# Reading a Binding Site on the Acetolactate Synthase Small Subunit

The target is the small subunit of acetolactate synthase from Eubacteriales, the regulatory partner of an enzyme that begins branched-chain amino acid synthesis. The sequence used may be one domain of it.

Target sequence: MKKFTIDLFVNNRFGVLNRITGLYCKRAYNIESIQAGPTEIPGCTKIEIVSTGDDYMRTQVISQLEKLYDVRKVELLSEMDGE

The binder is a 94-residue minibinder built from helices.

Starting binder sequence: SNINLKAWLPLLVYMMEQAVEEIDTPEENKELEKDAKESMKLAEKMLKKAEKKGDKEDAKFLKKIKDYLDKAANAFGKGDKKEILKTLKEMKKQ

Here is the predicted structure of the unmutated complex.
């Protein structure tokens, strides 16, 4: 199990947060922390999520998030401890 | 709970505040009302899970948040920015 951080770049519509949260809830993926901030791109918010999981979970959550409406891009920032 | 609710709520409020600043048409009000009702339904699903697991702290939190989201949805539907912002301010205190 590894701690990993992803950045999502989303349209500024809070319905996207419903879809993100719903995905994590339905799949029982954990959210250890979640926060947002502005980007230089108008109408775009960056959401940063820290989770713990294995490589399969990390790959799946990234693939699933990329398919959600209003999600422009998903980036893996870091994998955890000792990496 | 699998989701850190104390982190989730500030993010939801932040994004709702951004949406309020962009409200301009009845169509936007109705879409935002729909989104707020979906947030409320999600909170209800999380509440039921918390109750099933005996997580009394999360259940108490989610009951309050669900009620605030219902109020926000109604205010979004009316385009009542003052009531929306008042409700969001109270949600921030949680």
């Amino acid at each position: 199990m590894k701690k990993f951080t992803i950045d999502l770049f989303v349209n500024n519509r809070f319905g996207v947060l419903n879809r993100i949260t719903g995905l994590y809830c339905k799949r029982a993926y954990n959210i250890e922390s979640i926060q947002a901030g502005p980007t230089e791109i108008p109408g775009c918010t960056k959401i940063e999520i820290v989770s713990t999981g294995d490589d399969y979970m990390r790959t799946q959550v990234i693939s699933q998030l990329e398919k959600l409406y209003d999600v422009r891009k998903v980036e893996l920032l870091s994998e955890m401890d000792g990496e | 709970s699998n989701i850190n609710l104390k982190a989730w709520l500030p993010l939801l409020v932040y994004m709702m505040e951004q949406a309020v600043e962009e409200i301009d048409t009845p169509e936007e009000n109705k879409e935002l009302e729909k989104d707020a009702k979906e947030s409320m339904k999600l909170a209800e699903k999380m509440l039921k899970k918390a109750e099933k697991k005996g997580d009394k702290e999360d259940a108490k939190f989610l009951k309050k948040i669900k009620d605030y989201l219902d109020k926000a949805a109604n205010a979004f539907g009316k385009g009542d920015k003052k009531e929306i912002l008042k409700t969001l301010k109270e949600m921030k205190k949680q």

Every structure here, and every shift in binding, is the output of a computer model judging predicted interfaces; nothing is measured, and whether any design really binds is unknown.

The target site combines a loop (Asn12, Arg13, Phe14), a helix (Gly15 to Cys25) and strands carrying Ile34, Ala36 and Thr45. In the starting model, the binder's N-terminal loop pairs with target Ile31 and Glu32. Its first helix lies over target Leu17, Thr21 and Ala36, while all three helices supply residues around target Phe14. Each variant below is compared with the baseline, the best design so far.

## L12Q + M15F

Problem: Two neighbours on binder helix 1 change. Leu12 packs on target Leu17; Met15 reaches target Phe14, Leu17 and Ile47. What happens when one becomes polar and the other aromatic?

Solution: The modelled interface improves, and this variant becomes the baseline. Gln12 still packs on Leu17, while Phe15 keeps Met15's contacts and adds Val16 and Thr45. A broad aromatic ring probably suits this largely nonpolar patch, though the two replacements are not separated.

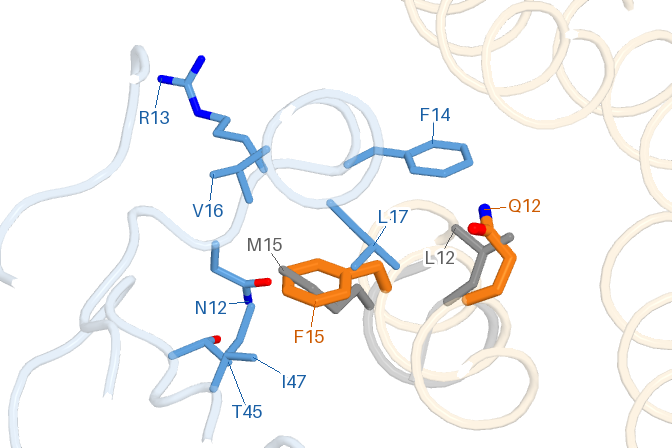
Close-up of M15F and L12Q, with the old side chains gray, the new ones orange and target residues, including Phe14, Leu17 and Ile47, blue. Only one of the repeated predictions is pictured each time, with dashes for its possible hydrogen bonds; only those that persist from model to model count as bonds in the text.

## Y14W

Problem: Binder Tyr14, on helix 1, packs on target Ala36 and Thr45. Can a larger aromatic take its place?

Solution: Predicted affinity is essentially unchanged, so the baseline stays. Trp14 keeps Thr45 but loses Ala36. Both side chains are large and aromatic, which may be why the exchange is tolerated.

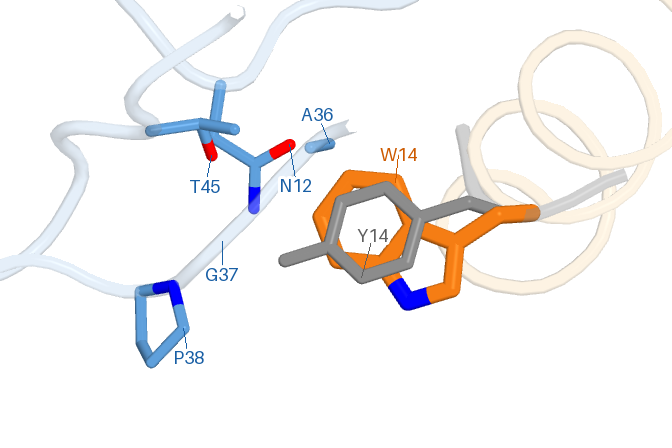
Close-up of Y14W beside target Ala36, Gly37, Pro38 and Thr45.

## W8I + Y14W + D35N

Problem: Binder Trp8 hydrogen-bonds to and packs on target Thr21. Tyr14 covers Ala36 and Thr45, and Asp35, on helix 2, packs on Phe14 while its backbone bonds to Asn18. What if all three are replaced?

Solution: This variant is predicted to bind far worse, and the baseline stays. The model no longer places the binder with confidence, so there are no new contacts to interpret. Y14W alone made no difference, which points to W8I, D35N or the combination.

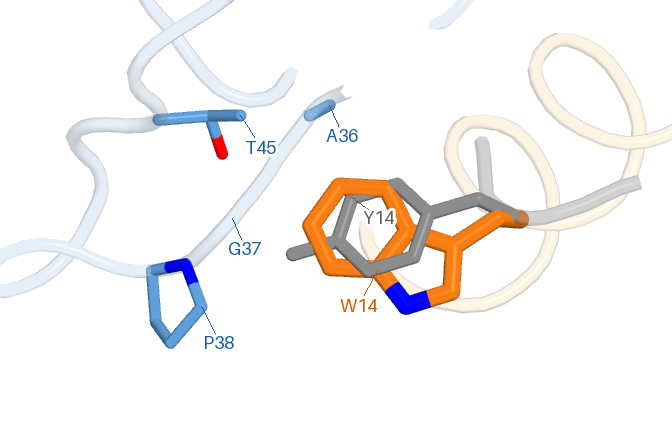
Close-up of Y14W in the triple variant, near target Ala36, Gly37, Pro38 and Thr45.

## L32A + L42E

Problem: Two leucines on binder helix 2 are replaced. Leu32 only grazes target Phe14, but Leu42 packs on Asn18 and Thr21. Does the site accept a smaller residue and a charged one here?

Solution: The modelled interface deteriorates badly; the baseline stays. Ala32 still only grazes Phe14, and Glu42 holds no lasting contact. The binder's Asn2 and Asn4 also lose their bonds to target Ile31 and Glu32. A charged side chain is probably a poor substitute for Leu42's nonpolar packing, but the pair is not separated.

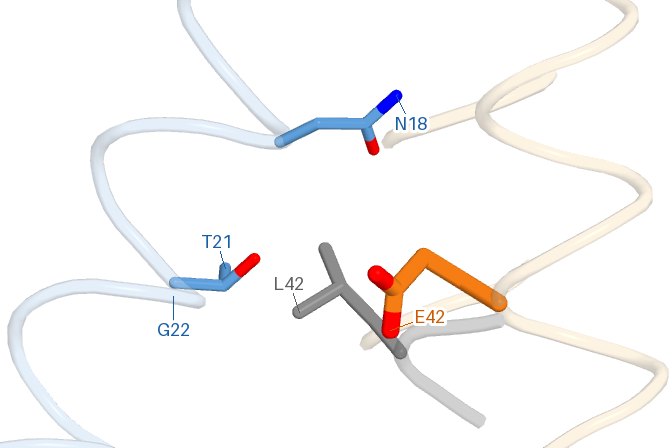
Close-up of L42E near target Asn18, Thr21 and Gly22.

## L11A

Problem: Binder Leu11, on helix 1, packs on target Leu17, Ile34, Gln35 and Ala36. What does trimming it to alanine cost?

Solution: Predicted affinity is higher, and L11A joins the baseline. Ala11 touches only Ile34, yet Asn2 now packs on Ala28 and Tyr14 on Pro38. Perhaps the smaller side chain leaves its neighbours more room; the count of direct contacts alone would not suggest a gain.

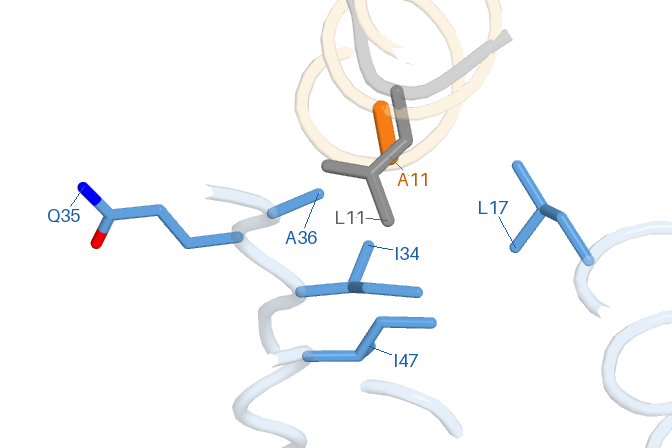
Close-up of L11A near target Leu17, Ile34, Gln35, Ala36 and Ile47.

## D35N

Problem: Binder Asp35 packs on target Phe14, and its backbone hydrogen-bonds to Asn18. Does its negative charge matter?

Solution: Apparently not: the variant is predicted to bind about as well as the baseline, which stays. Asn35 keeps both contacts. The two side chains are similar in size, and the bond comes from the binder's backbone, so little is likely to be disturbed.

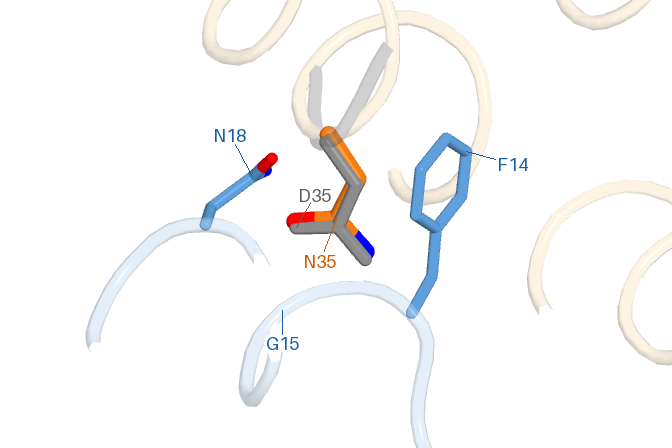
Close-up of D35N near target Phe14, Gly15 and Asn18.

## W8I + Q18N + D35N

Problem: D35N returns with two helix 1 replacements. Trp8 bonds to and packs on target Thr21, Gln18 packs on Asn12, and Asp35 holds Phe14 and Asn18. How does the trio fare?

Solution: Predicted affinity is far lower, and the baseline stays. Ile8 still packs on Thr21 but lacks the hydrogen bond, Asn18 merely grazes target Asn12, and Asn35 gains Gly15 while keeping its earlier contacts. Ala11 and Tyr14 lose their packing on Ile34 and Pro38. Since D35N alone was neutral, the fall probably involves W8I, Q18N or both; isoleucine's side chain cannot replace tryptophan's hydrogen bond.

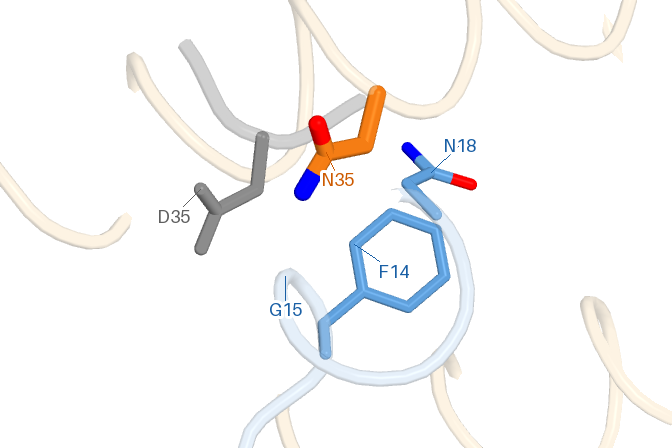
Close-up of D35N in this variant, near target Phe14, Gly15 and Asn18.

## A7E + M16F + S39N

Problem: Binder Ala7 packs on target Ser33, Met16 on Phe14, and Ser39 hydrogen-bonds to Asn18. Would larger side chains at all three hold more firmly?

Solution: The variant is predicted to bind much worse, so the baseline stays. Glu7 does gain hydrogen bonds to Ser33 and the backbone of Ile34. However, Phe16 finds no stable partner, Asn39 packs on Asn18 without the bond, and Trp8 loses its bond to Thr21. The added bulk may upset the fit, but no single replacement can be blamed.

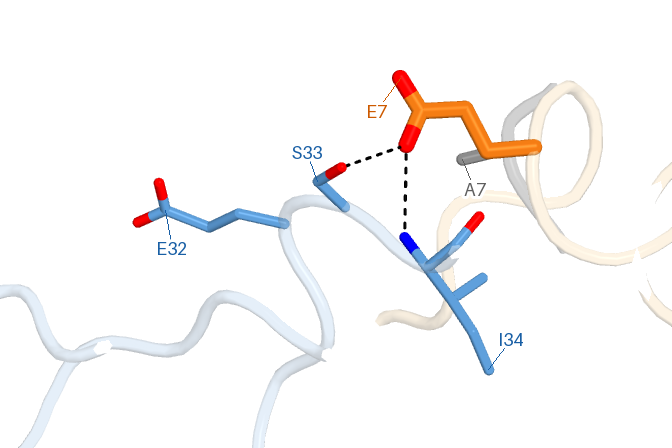
Close-up of A7E near target Glu32, Ser33 and Ile34.

## F15Y + E38Q

Problem: Binder Phe15 spans target Val10, Arg13, Val16, Leu17, Ala36, Thr45 and Ile47; Glu38 lightly touches Asn18. Does a hydroxyl on the ring, plus a neutral residue at 38, help?

Solution: The modelled interface scores much the same, and the baseline stays. Tyr15 gains a hydrogen bond to Thr45 but loses Val10 and Arg13, while Gln38 touches Asn18 as lightly as before. The new polar contact may simply offset the lost packing.

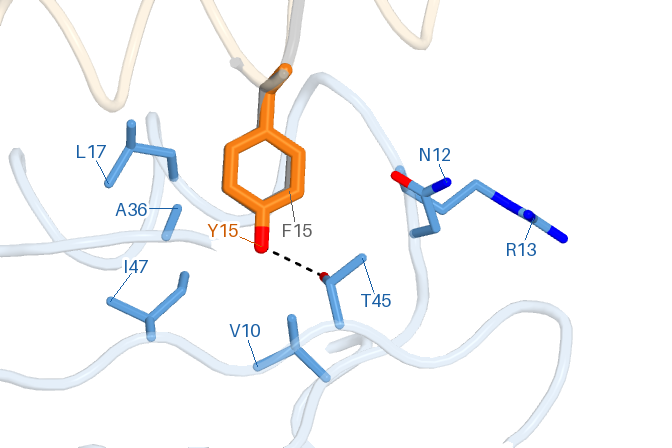
Close-up of F15Y near target residues including Val10, Arg13, Leu17, Thr45 and Ile47.

## N2E

Problem: Binder Asn2, in the N-terminal loop, packs on target Ala28, and its side chain bonds to that residue's backbone. It also pairs backbone to backbone with Ile31. Which of these survive a longer, charged side chain?

Solution: Only the pairing with Ile31 survives, yet predicted affinity barely moves and the baseline stays. That pairing does not rely on side-chain chemistry, which may explain the tolerance.

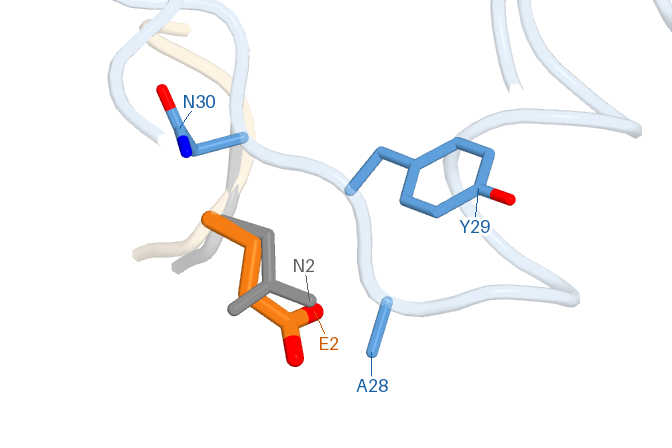
Close-up of N2E near target Ala28, Tyr29 and Asn30.

## A11L + D35S

Problem: Binder Ala11 packs on target Ile34, and Asp35 holds Phe14 and Asn18. Does restoring leucine at 11, with serine at 35, recover anything?

Solution: The variant is predicted to bind worse; the baseline stays. Leu11 regains Leu17, Gln35 and Ala36, and Ser35 keeps both of Asp35's contacts. Meanwhile Ala7 loses Ser33, and Tyr14 loses Gly37 and Pro38. Leucine's size may crowd these neighbours, in line with the gain from L11A, though D35S could contribute.

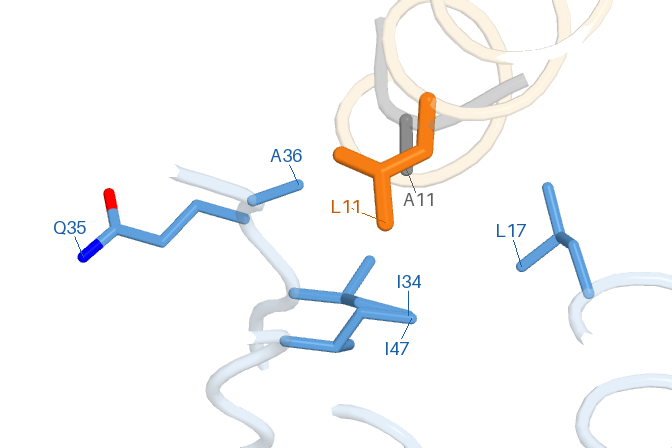
Close-up of A11L near target Leu17, Ile34, Gln35, Ala36 and Ile47.

## Q18N + D35N + S39A

Problem: Binder Gln18 packs on target Asn12, Asp35 holds Phe14 and Asn18, and Ser39 hydrogen-bonds to Asn18. What follows when all three are replaced?

Solution: The modelled interface improves, and this variant becomes the baseline. The binder's Asn18 now bonds to target Asn12 as well as packing on it. Asn35 keeps its contacts; Ala39 only grazes target Asn18, but Gln12 bonds to that residue instead. D35N alone was neutral, so the gain probably rests on Q18N, S39A or the combination, with the new polar contacts a plausible contributor.

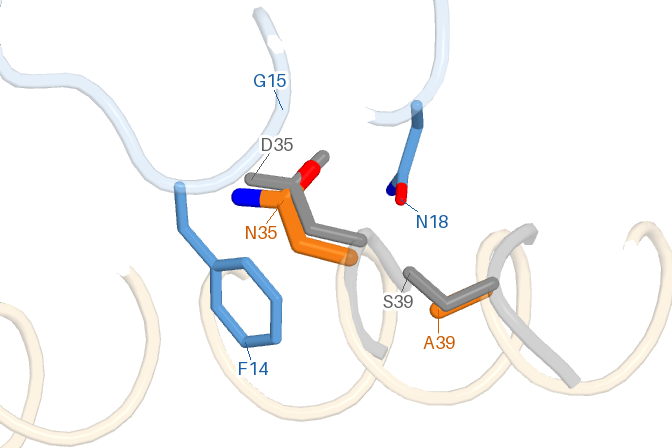
Close-up of D35N and S39A near target Phe14, Gly15 and Asn18.

## A7G + K49M + E57K

Problem: Binder Ala7 packs on target Ser33, Lys49's side chain bonds to the backbone of Cys25, and Glu57 has no lasting contact. How much do these positions matter?

Solution: Taken together, little: predicted affinity is about level, and the baseline stays. Gly7 merely brushes Ile34, while Met49 and Lys57 have no stable contacts. Methionine cannot replace lysine's hydrogen bond, but Tyr14 gains one to Thr45, which may compensate.

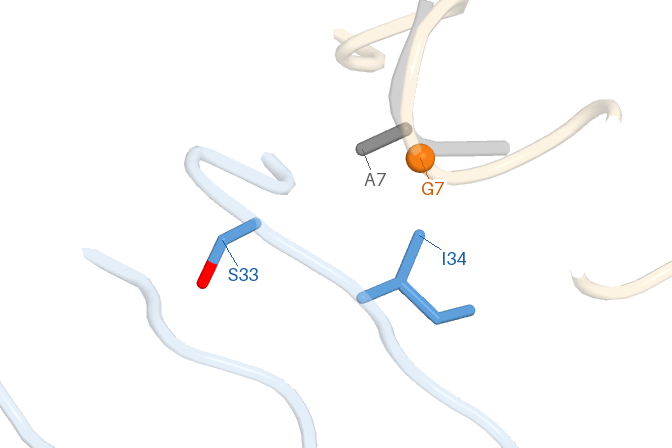
Close-up of A7G near target Ser33 and Ile34.

## S1I + L42I + K49L

Problem: Binder Ser1 brushes target Tyr24 and Cys25, Leu42 packs on Asn18 and Thr21, and Lys49 bonds to the backbone of Cys25. Can three nonpolar residues do the same work?

Solution: Predicted affinity is lower, so the baseline stays. Ile42 keeps both of Leu42's contacts, but Ile1 and Leu49 hold none. The contacts do not settle the cause: K49M lost the same bond in a variant that held level.

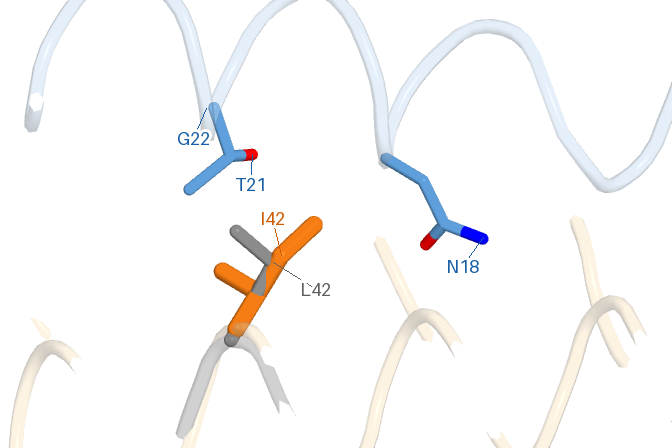
Close-up of L42I near target Asn18, Thr21 and Gly22.

## N4S + W8I

Problem: Binder Asn4 pairs with the backbone of target Ile31, while its side chain bonds to the backbone of Glu32 and packs there. Trp8 bonds to and packs on Thr21. What if both shrink?

Solution: The modelled interface deteriorates sharply, and the baseline stays. Ser4 holds no lasting contact. Ile8 packs on Thr21, Ile31 and Ile34, but without the hydrogen bond. Added nonpolar packing apparently does not make up for the lost polar contacts, though the two replacements are not separated.

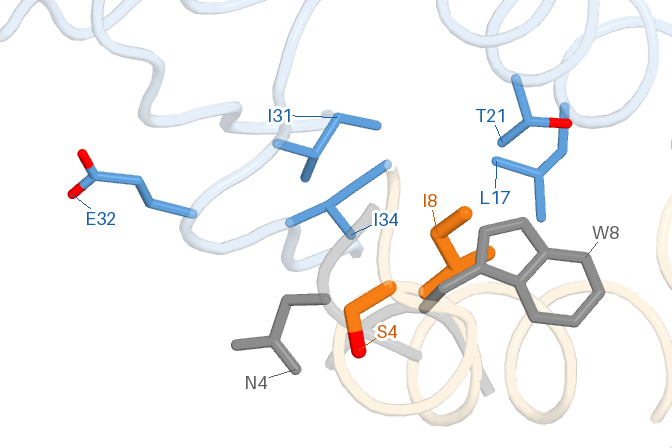
Close-up of W8I and N4S near target Leu17, Thr21, Ile31, Glu32 and Ile34.

## W8I + Y14W

Problem: Trp8 again gives way to isoleucine, and Tyr14, now packed on target Ala36, Gly37, Pro38 and Thr45, becomes tryptophan. Can the second aromatic cover for the first?

Solution: It is predicted to bind far worse; the baseline stays. Ile8 packs on Thr21 without bonding to it, and Trp14 keeps all but Thr45. Y14W alone was neutral on an earlier baseline, so losing Trp8's bond is the likelier problem.

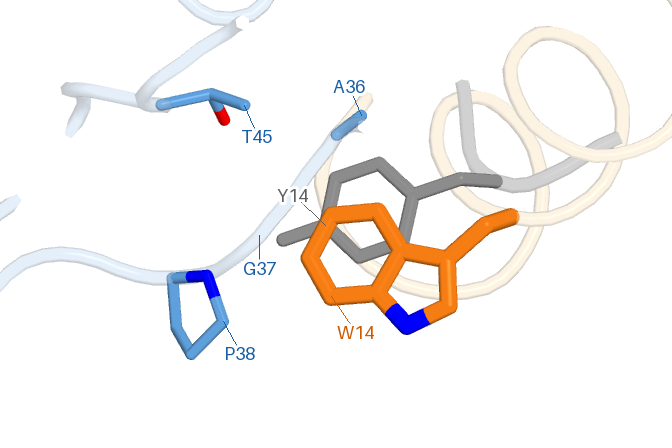
Close-up of Y14W near target Ala36, Gly37, Pro38 and Thr45.

## N2F + A7N + F15H

Problem: Binder Asn2 packs on target Asn30 and pairs with Ile31, Ala7 packs on Ser33, and Phe15 covers Val10, Val16, Leu17, Thr45 and Ile47. What does this mixed set do?

Solution: Predicted affinity is far lower, and the baseline stays. Phe2 adds Cys25 and Ala28, and Asn7 adds packing and a bond at Ile34. His15, however, keeps only Leu17 and Thr45. Histidine is more polar than phenylalanine and probably suits this patch less, though the three replacements are not separated.

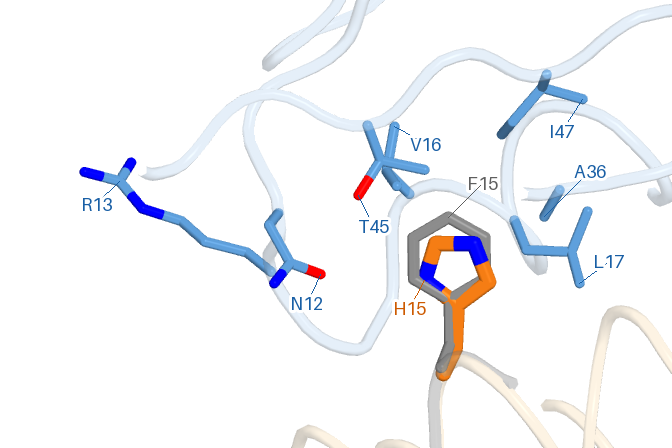
Close-up of F15H near target residues including Val16, Leu17, Ala36, Thr45 and Ile47.

## The design that leads

The best design is the baseline set by Q18N + D35N + S39A, which also carries L12Q, M15F and L11A. It is predicted to bind far better than the starting design.

Final binder sequence: SNINLKAWLPAQVYFMENAVEEIDTPEENKELEKNAKEAMKLAEKMLKKAEKKGDKEDAKFLKKIKDYLDKAANAFGKGDKKEILKTLKEMKKQ

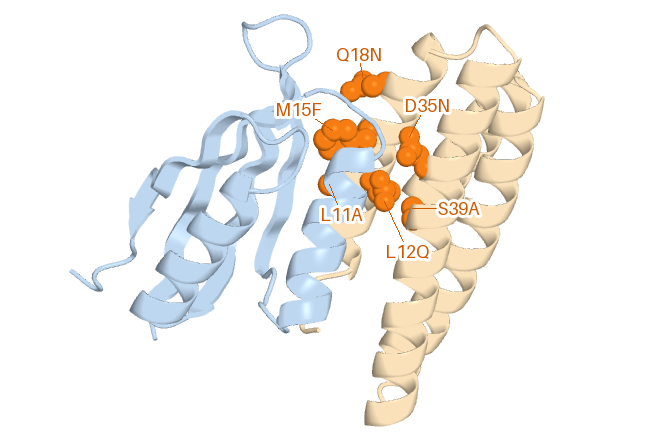
The whole final complex, with the target pale blue, the binder pale orange and the side chains that differ from the start shown as orange spheres.

## What this target wants from a binder

The predictions favor a broad aromatic at binder position 15, over target Val10, Val16, Leu17, Thr45 and Ile47. Phenylalanine serves well, tyrosine does about as well, and histidine appears only in a much weaker variant.

At position 8, they favor tryptophan, which both packs on and bonds to target Thr21. Every variant with isoleucine there falls far behind, although always alongside other replacements. Position 14 accepts tyrosine or tryptophan.

Position 11 favors small alanine over leucine, even though leucine touches more of the target. Position 42 favors a nonpolar residue against Asn18 and Thr21; glutamate there coincides with a large loss.

In the loop, Asn4 is worth keeping for its contacts with Ile31 and Glu32, though its replacement was tested only together with W8I. Position 2 tolerates glutamate while its backbone pairing lasts. At position 35, aspartate and asparagine are equivalent on their own, and asparagine at 18 looks promising beside target Asn12.

Above all, avoid judging a replacement by how many contacts it adds: several variants gain contacts and are still predicted to bind worse.